The binder covers an exposed strand of a HIT domain-containing protein from the Parcubacteria group, along with the largely hydrophobic helix faces beside it and several polar loops at the rim. All structures and outcomes here are computed rather than measured, with each effect on binding judged from a model's assessment of the predicted interface.

Target sequence: MCRKAQVTLGSLILITKDNATAFSELSDESFAELPIAIRAIEKALKRSFGYEKINYFMLMMVDPEVHFHVIPRYSHDVEFGGAVFKDQSWPGPADLKLLNKVDEEIFSLLIEKLKNEFEK

Starting binder sequence: SDEELLELARAFVRAARRAREAEEEEARRRGRRPRPRPPVRDVALMLGGFAYSAEMRERLKAVLDE

Predicted starting complex, target first:
């Protein structure tokens, strides 16, 4: 059973509506939207959590359609909503299997924080 | 909840659409009169760890048609 979890604080998944299963097959329309998407994401995540680096993983193994794991990176433990989030792999590559467990209350707070930043 | 995730996706899409509108307005101010690009309709965002369901992915895609 998949539980609510965060690779690092603010980790997101960016999907495309395009059903492409290889990066080169993504439509021109989807490609053209990526700069807008990543700028909005990075602005919201930086303002919300103050990440130091951000990683984008395009793996497409379990879900074969194009998507990106968006992983903000931190050199230290970060508190949010009373919980501590770790970036255990810092400064190495993010490890998508090293997860911070997130209870329902913290998950809702994460959503609300990001939603508010997007509405500014 | 799944509904909260969809609300976040809607907020993201709105922000992306506003950003595209701002880019088009700036282009017009510089004396360019290109046809406006369509609103953002191909990218959506979800809060989550590593795994997500095929059903949730389809619901996220549907947000883009609202």
């Amino acid at each position: 059973m998949c539980r609510k979890a965060q690779v690092t604080l603010g980790s997101l998944i960016l999907i495309t509506k395009d059903n492409a299963t290889a990066f080169s097959e993504l439509s021109d329309e989807s490609f053209a939207e990526l700069p807008i998407a990543i700028r909005a994401i990075e602005k919201a995540l930086k303002r919300s959590f103050g990440y130091e680096k951000i990683n984008y993983f395009m793996l497409m193994m379990v879900d074969p359609e194009v998507h990106f794991h968006v992983i903000p990176r931190y050199s230290h433990d970060v508190e949010f909503g009373g919980a501590v989030f770790k970036d255990q792999s810092w400064p190495g590559p993010a490890d998508l299997k090293l997860l911070n467990k997130v209870d329902e209350e913290i998950f809702s707070l994460l959503i609300e924080k990001l939603k508010n930043e997007f509405e500014k | 909840s799944d509904e909260e995730l969809l609300e976040l996706a809607r907020a993201f899409v709105r922000a992306a659409r506003r950003a595209r509108e701002a880019e088009e307005e700036e282009a017009r101010r510089r004396g360019r009169r290109p046809r406006p690009r369509p609103p953002v309709r191909d990218v959506a965002l979800m809060l989550g760890g590593f795994a997500y369901s095929a059903e949730m992915r389809e619901r996220l895609k549907a947000v883009l048609d609202e």

The starting binder lays its first helix against target Ile111, Lys115 and Phe118, pairs a strand with target Ile13 and Ile15, and brings its second helix to target Lys17 and Glu65. Each trial mutates the parent, meaning the best design so far. Mutated residues always belong to the binder, and the residues they contact belong to the target.

Trial 1 combines A15N and L45K. Ala15, in the first helix, rests on target Phe118, while Leu45 points from the strand into a pocket of Leu12, Leu14, Ile41 and Phe118. Predicted affinity is much lower. Asn15 keeps its contact and adds a hydrogen bond to the Phe118 backbone, but Lys45 only grazes the target strand. The likely cost is offering a charge to a hydrophobic pocket.

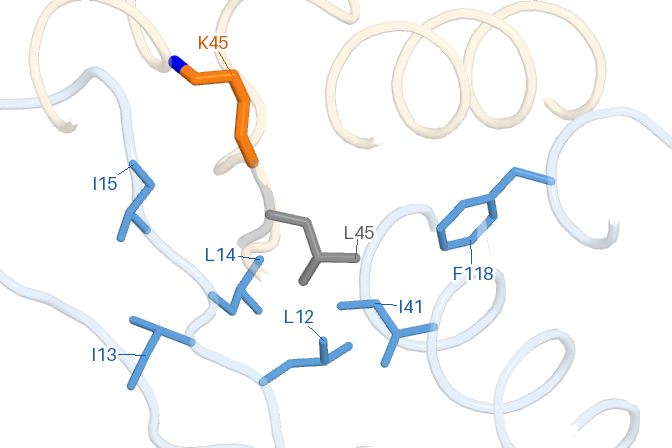
L45K, with the old side chain in gray, the new one in orange, and target residues including Leu12, Leu14, Ile41 and Phe118 in blue. Each close-up shows one of several predicted models, with close polar atoms joined by dashes; the discussion ignores those that don't recur across predictions.

Trial 2 makes D42W and L47D. Asp42, on the strand, pairs with the backbone of target Lys17 and sits near the like charge of Glu33. Leu47, just past the strand, covers Leu12, Phe107, Leu110 and Ile111. Computed binding goes up, and this design becomes the parent. Trp42 nestles among target Leu14, Leu26, Leu34, Ala37 and Phe68 and hydrogen bonds to the Ser30 backbone, while Asp47 bonds through its backbone to Gln6 and Ser11.

The strand also slips by one residue. Binder Val43 and Leu45 now pair with target Ile15 and Ile13, and binder Met46 inherits the patch that Leu47 covered. Burial of the large indole ring plausibly favors this register, as may moving the new aspartate away from that nonpolar patch.

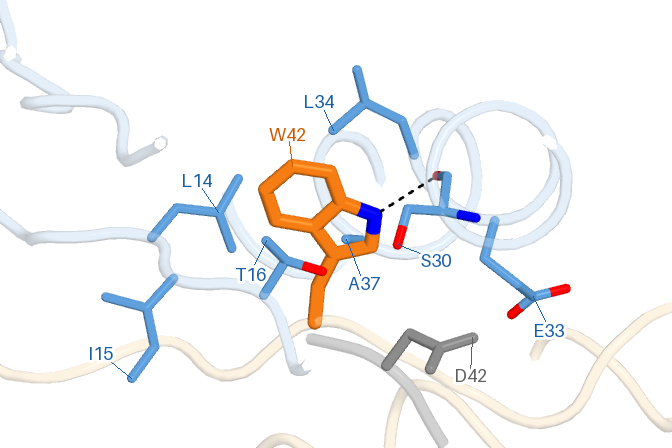
D42W, with the old binder laid onto the new pose, near target Leu14, Ser30, Glu33, Leu34 and Ala37.

Trial 3 introduces V43W and L60P. Val43 lies against target Ile15, which Leu60 in the second helix only brushes. The design ranks far worse. Trp43 preserves the backbone pairing and extends to Thr16 and Lys17, whereas Pro60 has no lasting contact. Proline may disrupt the helix, although the bulky tryptophan could also contribute.

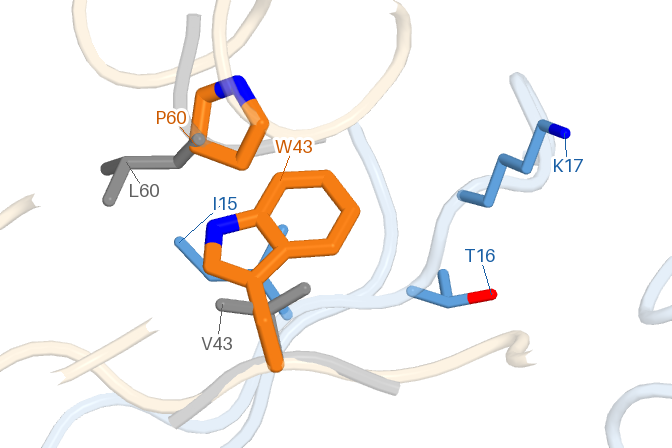
V43W and L60P with target Ile15, Thr16 and Lys17.

Trial 4 tests E7Q and A44W. Glu7, in the first helix, scarcely reaches target Lys115, and Ala44 on the strand faces Ile41. The predicted effect is negative. Gln7 remains peripheral. Trp44 adds Leu12 and Leu14, but binder Phe12 loses target Ala40 and Ile41, suggesting that the new ring crowds a space shared with the first helix.

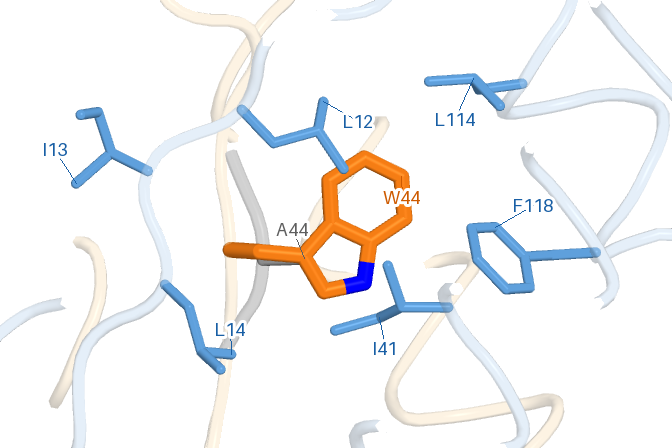
A44W among target Leu12, Leu14, Ile41, Leu114 and Phe118.

Trial 5 pairs M46P with D47L. Met46 contacts target Leu12, Phe107, Leu110, Ile111 and Leu114, and Asp47 makes backbone hydrogen bonds to Gln6 and Ser11. Computed binding goes down sharply. Pro46 reaches only Leu12 and Phe107, and Leu47 loses both bonds. Proline is probably too short for the patch and poorly suited to a strand.

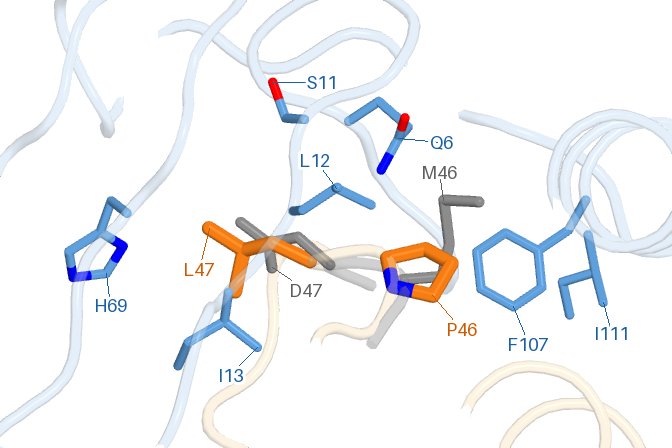
M46P and D47L near target Gln6, Ser11, Leu12, Phe107 and Ile111.

Trial 6 makes F12Y and L64I. Phe12, in the first helix, touches target Ala37, Ala40, Ile41 and Phe118, and Leu64, in the second, leans on Lys17. Predicted affinity is essentially unchanged, so the parent stays. Tyr12 retains all but Ala40, and Ile64 still meets Lys17, as might be expected of similar side chains.

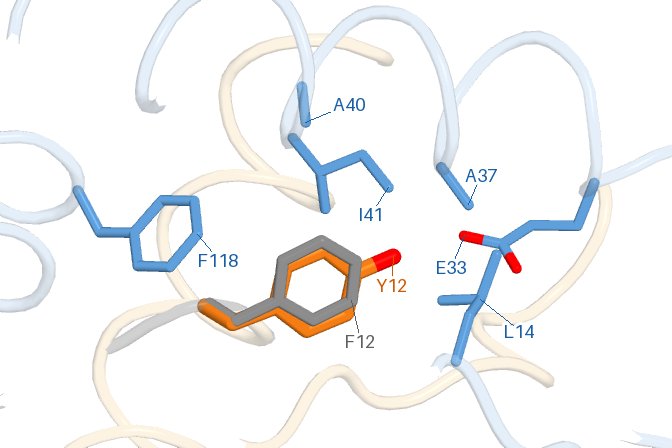
F12Y beside target Ala37, Ala40, Ile41 and Phe118.

Trial 7 combines W42V and D47L. Trp42 fills the pocket between target Leu14 and Leu34, while Asp47 runs along Ser11, Leu12 and Ile13. The variant underperforms in silico. Val42 touches only Glu33, Leu47 returns to the Phe107 patch, and binder Met46 again pairs with target Ile13. The strand thus appears to revert to its starting register, giving up the burial that tryptophan provides.

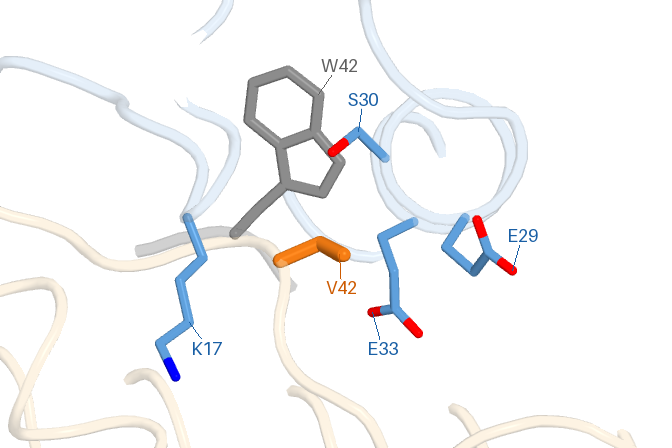
W42V, with the old binder laid onto the new pose, near target Lys17, Glu29, Ser30 and Glu33.

Trial 8 introduces R37N and K61L. Arg37, in the loop before the strand, forms a salt bridge with target Glu33. Lys61, in the second helix, touches Lys17, hydrogen bonds to Asp18 and Asn19, and bridges to Glu65. The design ranks about the same and is not kept. Asn37 disengages, while Leu61 settles against Ile15, Thr16 and Lys17. This packing, with new hydrogen bonds from binder Arg41 and Arg57, may offset the lost polar contacts.

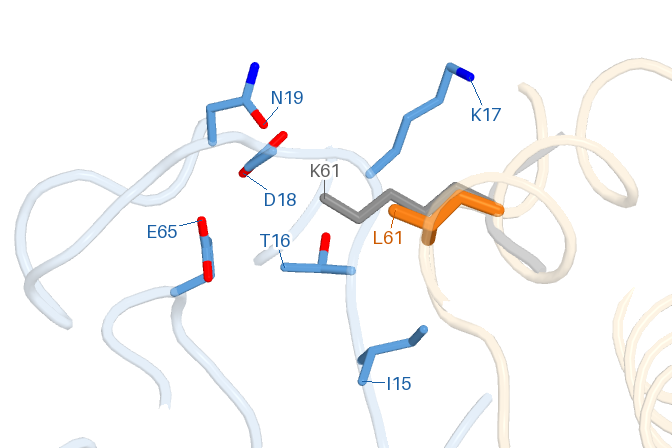
K61L with target Ile15, Lys17, Asn19 and Glu65.

Trial 9 tests E4Y and V43R. Glu4, early in the first helix, hydrogen bonds to target Ser108 and touches Ile111, and Val43 sits on Ile15. Predicted affinity is lower. Tyr4 bonds to Glu104 instead and contacts Phe107 and Ile111, while Arg43 adds a bond to the Thr16 backbone. Losses elsewhere, including binder Leu8 against target Ile111, may outweigh these additions.

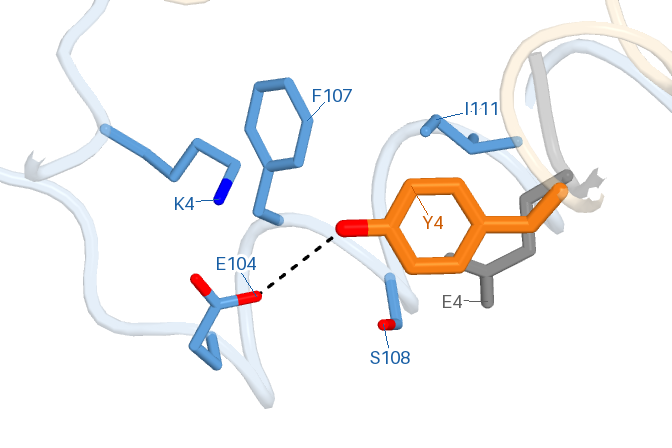
E4Y near target Glu104, Phe107, Ser108 and Ile111.

Trial 10 makes L8V and V43M. From the first helix, Leu8 spans target Ile111, Leu114, Lys115 and Phe118, while Val43 pairs with Ile15. The predicted effect is strongly negative. Met43 has the same partner as valine, but Val8 no longer reaches Leu114 or Lys115. A shorter side chain, also less favorable in a helix, is the likelier cause, though it is not tested alone.

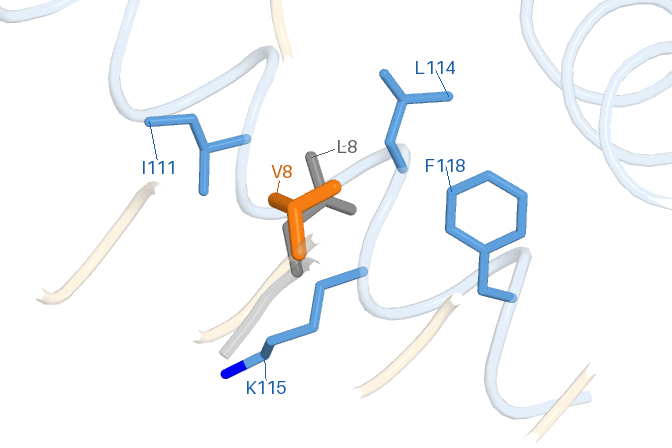
L8V facing target Ile111, Leu114, Lys115 and Phe118.

Trial 11 pairs G48F with K61R. Gly48, in the loop after the strand, bonds to the backbone of target Ala5, and Lys61 engages Lys17, Asp18, Asn19 and Glu65. Computed binding goes down. Arg61 keeps those partners, and Phe48 adds Lys4, Gln6, Phe107, Leu110 and Ile111. However, binder Glu4, Leu8 and Phe12 each lose a contact, so the ring may be competing with the first helix.

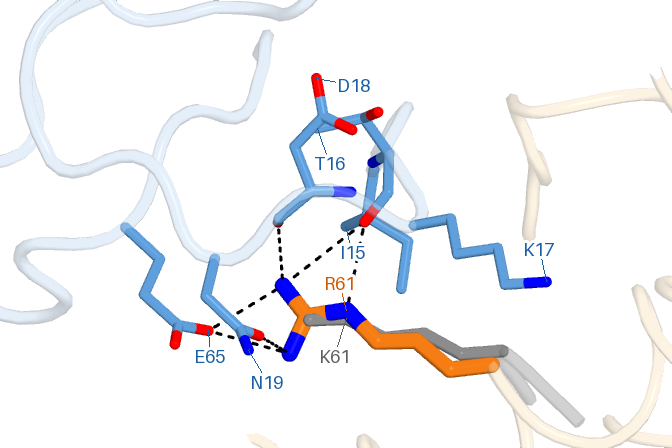
K61R beside target Thr16, Lys17, Asp18, Asn19 and Glu65.

Trial 12 introduces D47E and L60E. Asp47 holds target Gln6 and Ser11 through its backbone, and Leu60 lies at the edge of Ile15. The design ranks worse. Glu47 reproduces the aspartate's contacts, and Glu60 makes no stable one. These small differences do not clearly explain the result, although a charge at position 60 could disturb the binder's own packing.

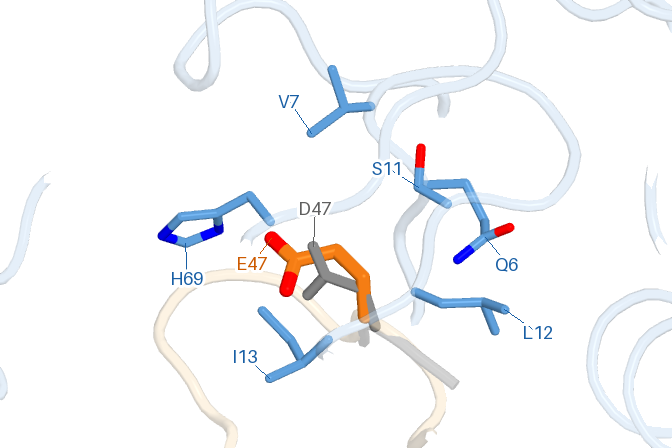
D47E with target Gln6, Ser11, Leu12 and Ile13.

Trial 13 combines R18D and M46N. Arg18, in the first helix, hydrogen bonds to the backbones of target Phe118 and Lys120, and Met46 occupies the patch around Leu12 and Phe107. Predicted affinity is far lower. Asp18 loses hold of the target, and Asn46 retains only Phe107. Both mutations could matter, since aspartate cannot donate arginine's hydrogen bonds and asparagine is a short, polar occupant for an oily site.

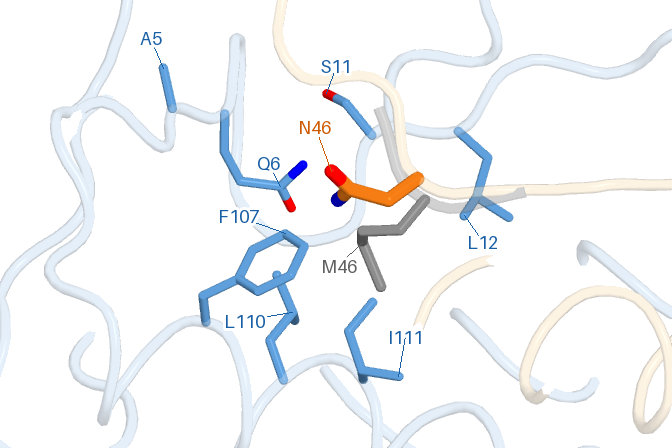
M46N among target Leu12, Phe107, Leu110 and Ile111.

Trial 14 tests E4F and V40R. Glu4 contacts target Ser108 and Ile111, while Val40, in the loop before the strand, skims Glu33. The predicted effect is neutral, and the parent is retained. Phe4 keeps the packing without the hydrogen bond. Arg40 gains a salt bridge to Glu29, but binder Glu23 and Arg37 lose theirs, perhaps making an even exchange.

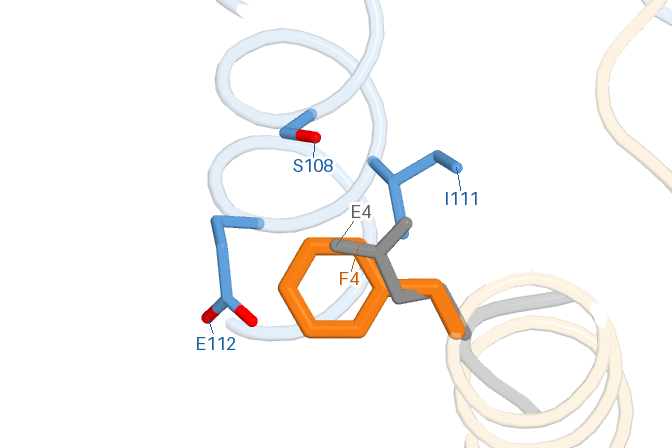
E4F near target Ser108, Ile111 and Glu112.

Trial 15 makes L45S and G48T. Leu45 pairs with target Ile13 and lies across Ile13 and Ile15, and Gly48 offers only its backbone bond to Ala5. This design outperforms the parent in silico and replaces it. Both backbone pairings survive. Ser45 gives up the leucine's packing, Thr48 gains Lys4 and Phe107, and binder Leu5, Ala44 and Tyr52 pick up target Phe107, Leu14 and Ile13, respectively. The two modest side chains may let the interface settle more closely, but their contributions cannot be separated.

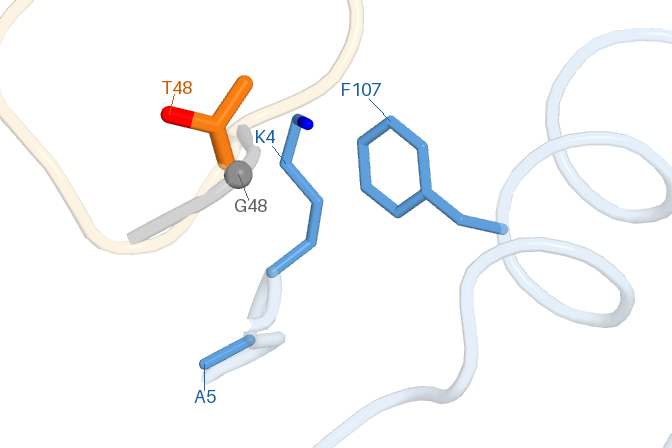
G48T with target Lys4, Ala5 and Phe107.

Trial 16 introduces V40N and V43W. Val40 is marginally in contact with target Glu33, and Val43 still rests on Ile15. Computed binding goes down. Asn40 stays peripheral and Trp43 finds no new partner, while binder Ala44 loses target Ile41 and binder Arg37 loses its salt bridge. Added bulk at position 43 may unsettle its surroundings.

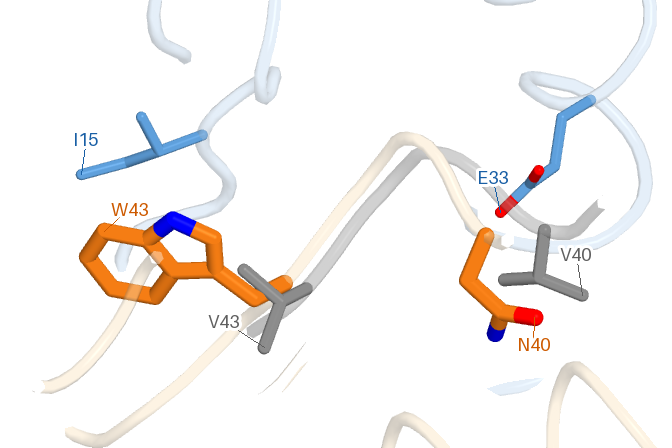
V43W and V40N near target Ile15 and Glu33.

Trial 17 combines A15I and K61M. Ala15 touches target Phe118, and Lys61 bonds to Asp18, Asn19 and Glu65. The variant ranks worse. Ile15 stays on Phe118, but binder Arg18 loses its bond to that residue's backbone. Met61 has the same contacts as leucine in the neutral trial 8, which tentatively points to crowding at position 15.

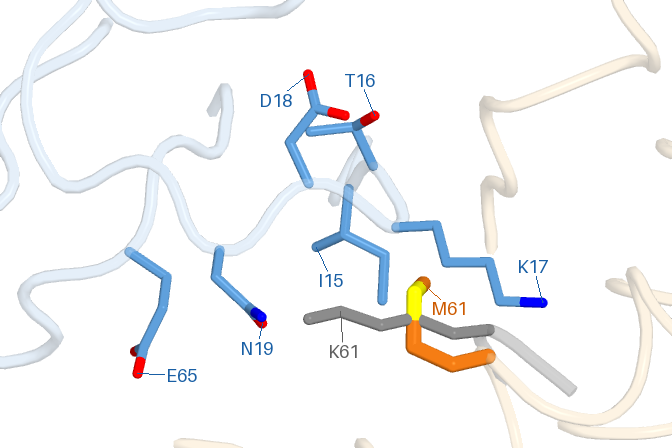
K61M beside target Ile15, Thr16, Lys17 and Glu65.

The best design overall comes from trial 15. It carries D42W, L45S, L47D and G48T, has a confidently predicted interface, and ranks far better than the starting binder.

Final binder sequence: SDEELLELARAFVRAARRAREAEEEEARRRGRRPRPRPPVRWVASMDTGFAYSAEMRERLKAVLDE

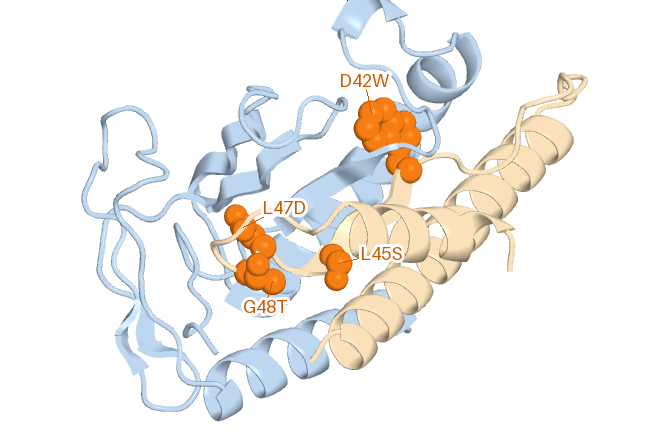
The final complex, with the target in pale blue, the binder in pale orange, and side chains that differ from the start as orange spheres.

The predictions favor a binder whose backbone pairs with target Ala5, Ser11, Ile13, Ile15 and Lys17, with two hydrophobic anchors along that stretch. These are binder Trp42, in the pocket around target Leu14, Leu34 and Phe68, and binder Met46, on target Leu12, Phe107 and Ile111. Around them, the preferred binder residues are compact: Val43, Ala44, Ser45, Asp47 and Thr48. On the first helix, the predictions favor leucine at 8, an aromatic ring at 12, alanine at 15 and arginine at 18, all converging on target Phe118. Individual salt bridges at the rim appear more exchangeable.

Because every mutation is tested with a partner, the cautions are inferences. The predictions disfavor polar or shortened side chains at the hydrophobic anchors, proline in the strand or second helix, a negative charge at binder position 60, and extra bulk at positions 15, 43, 44 and 48, even where that bulk adds contacts of its own.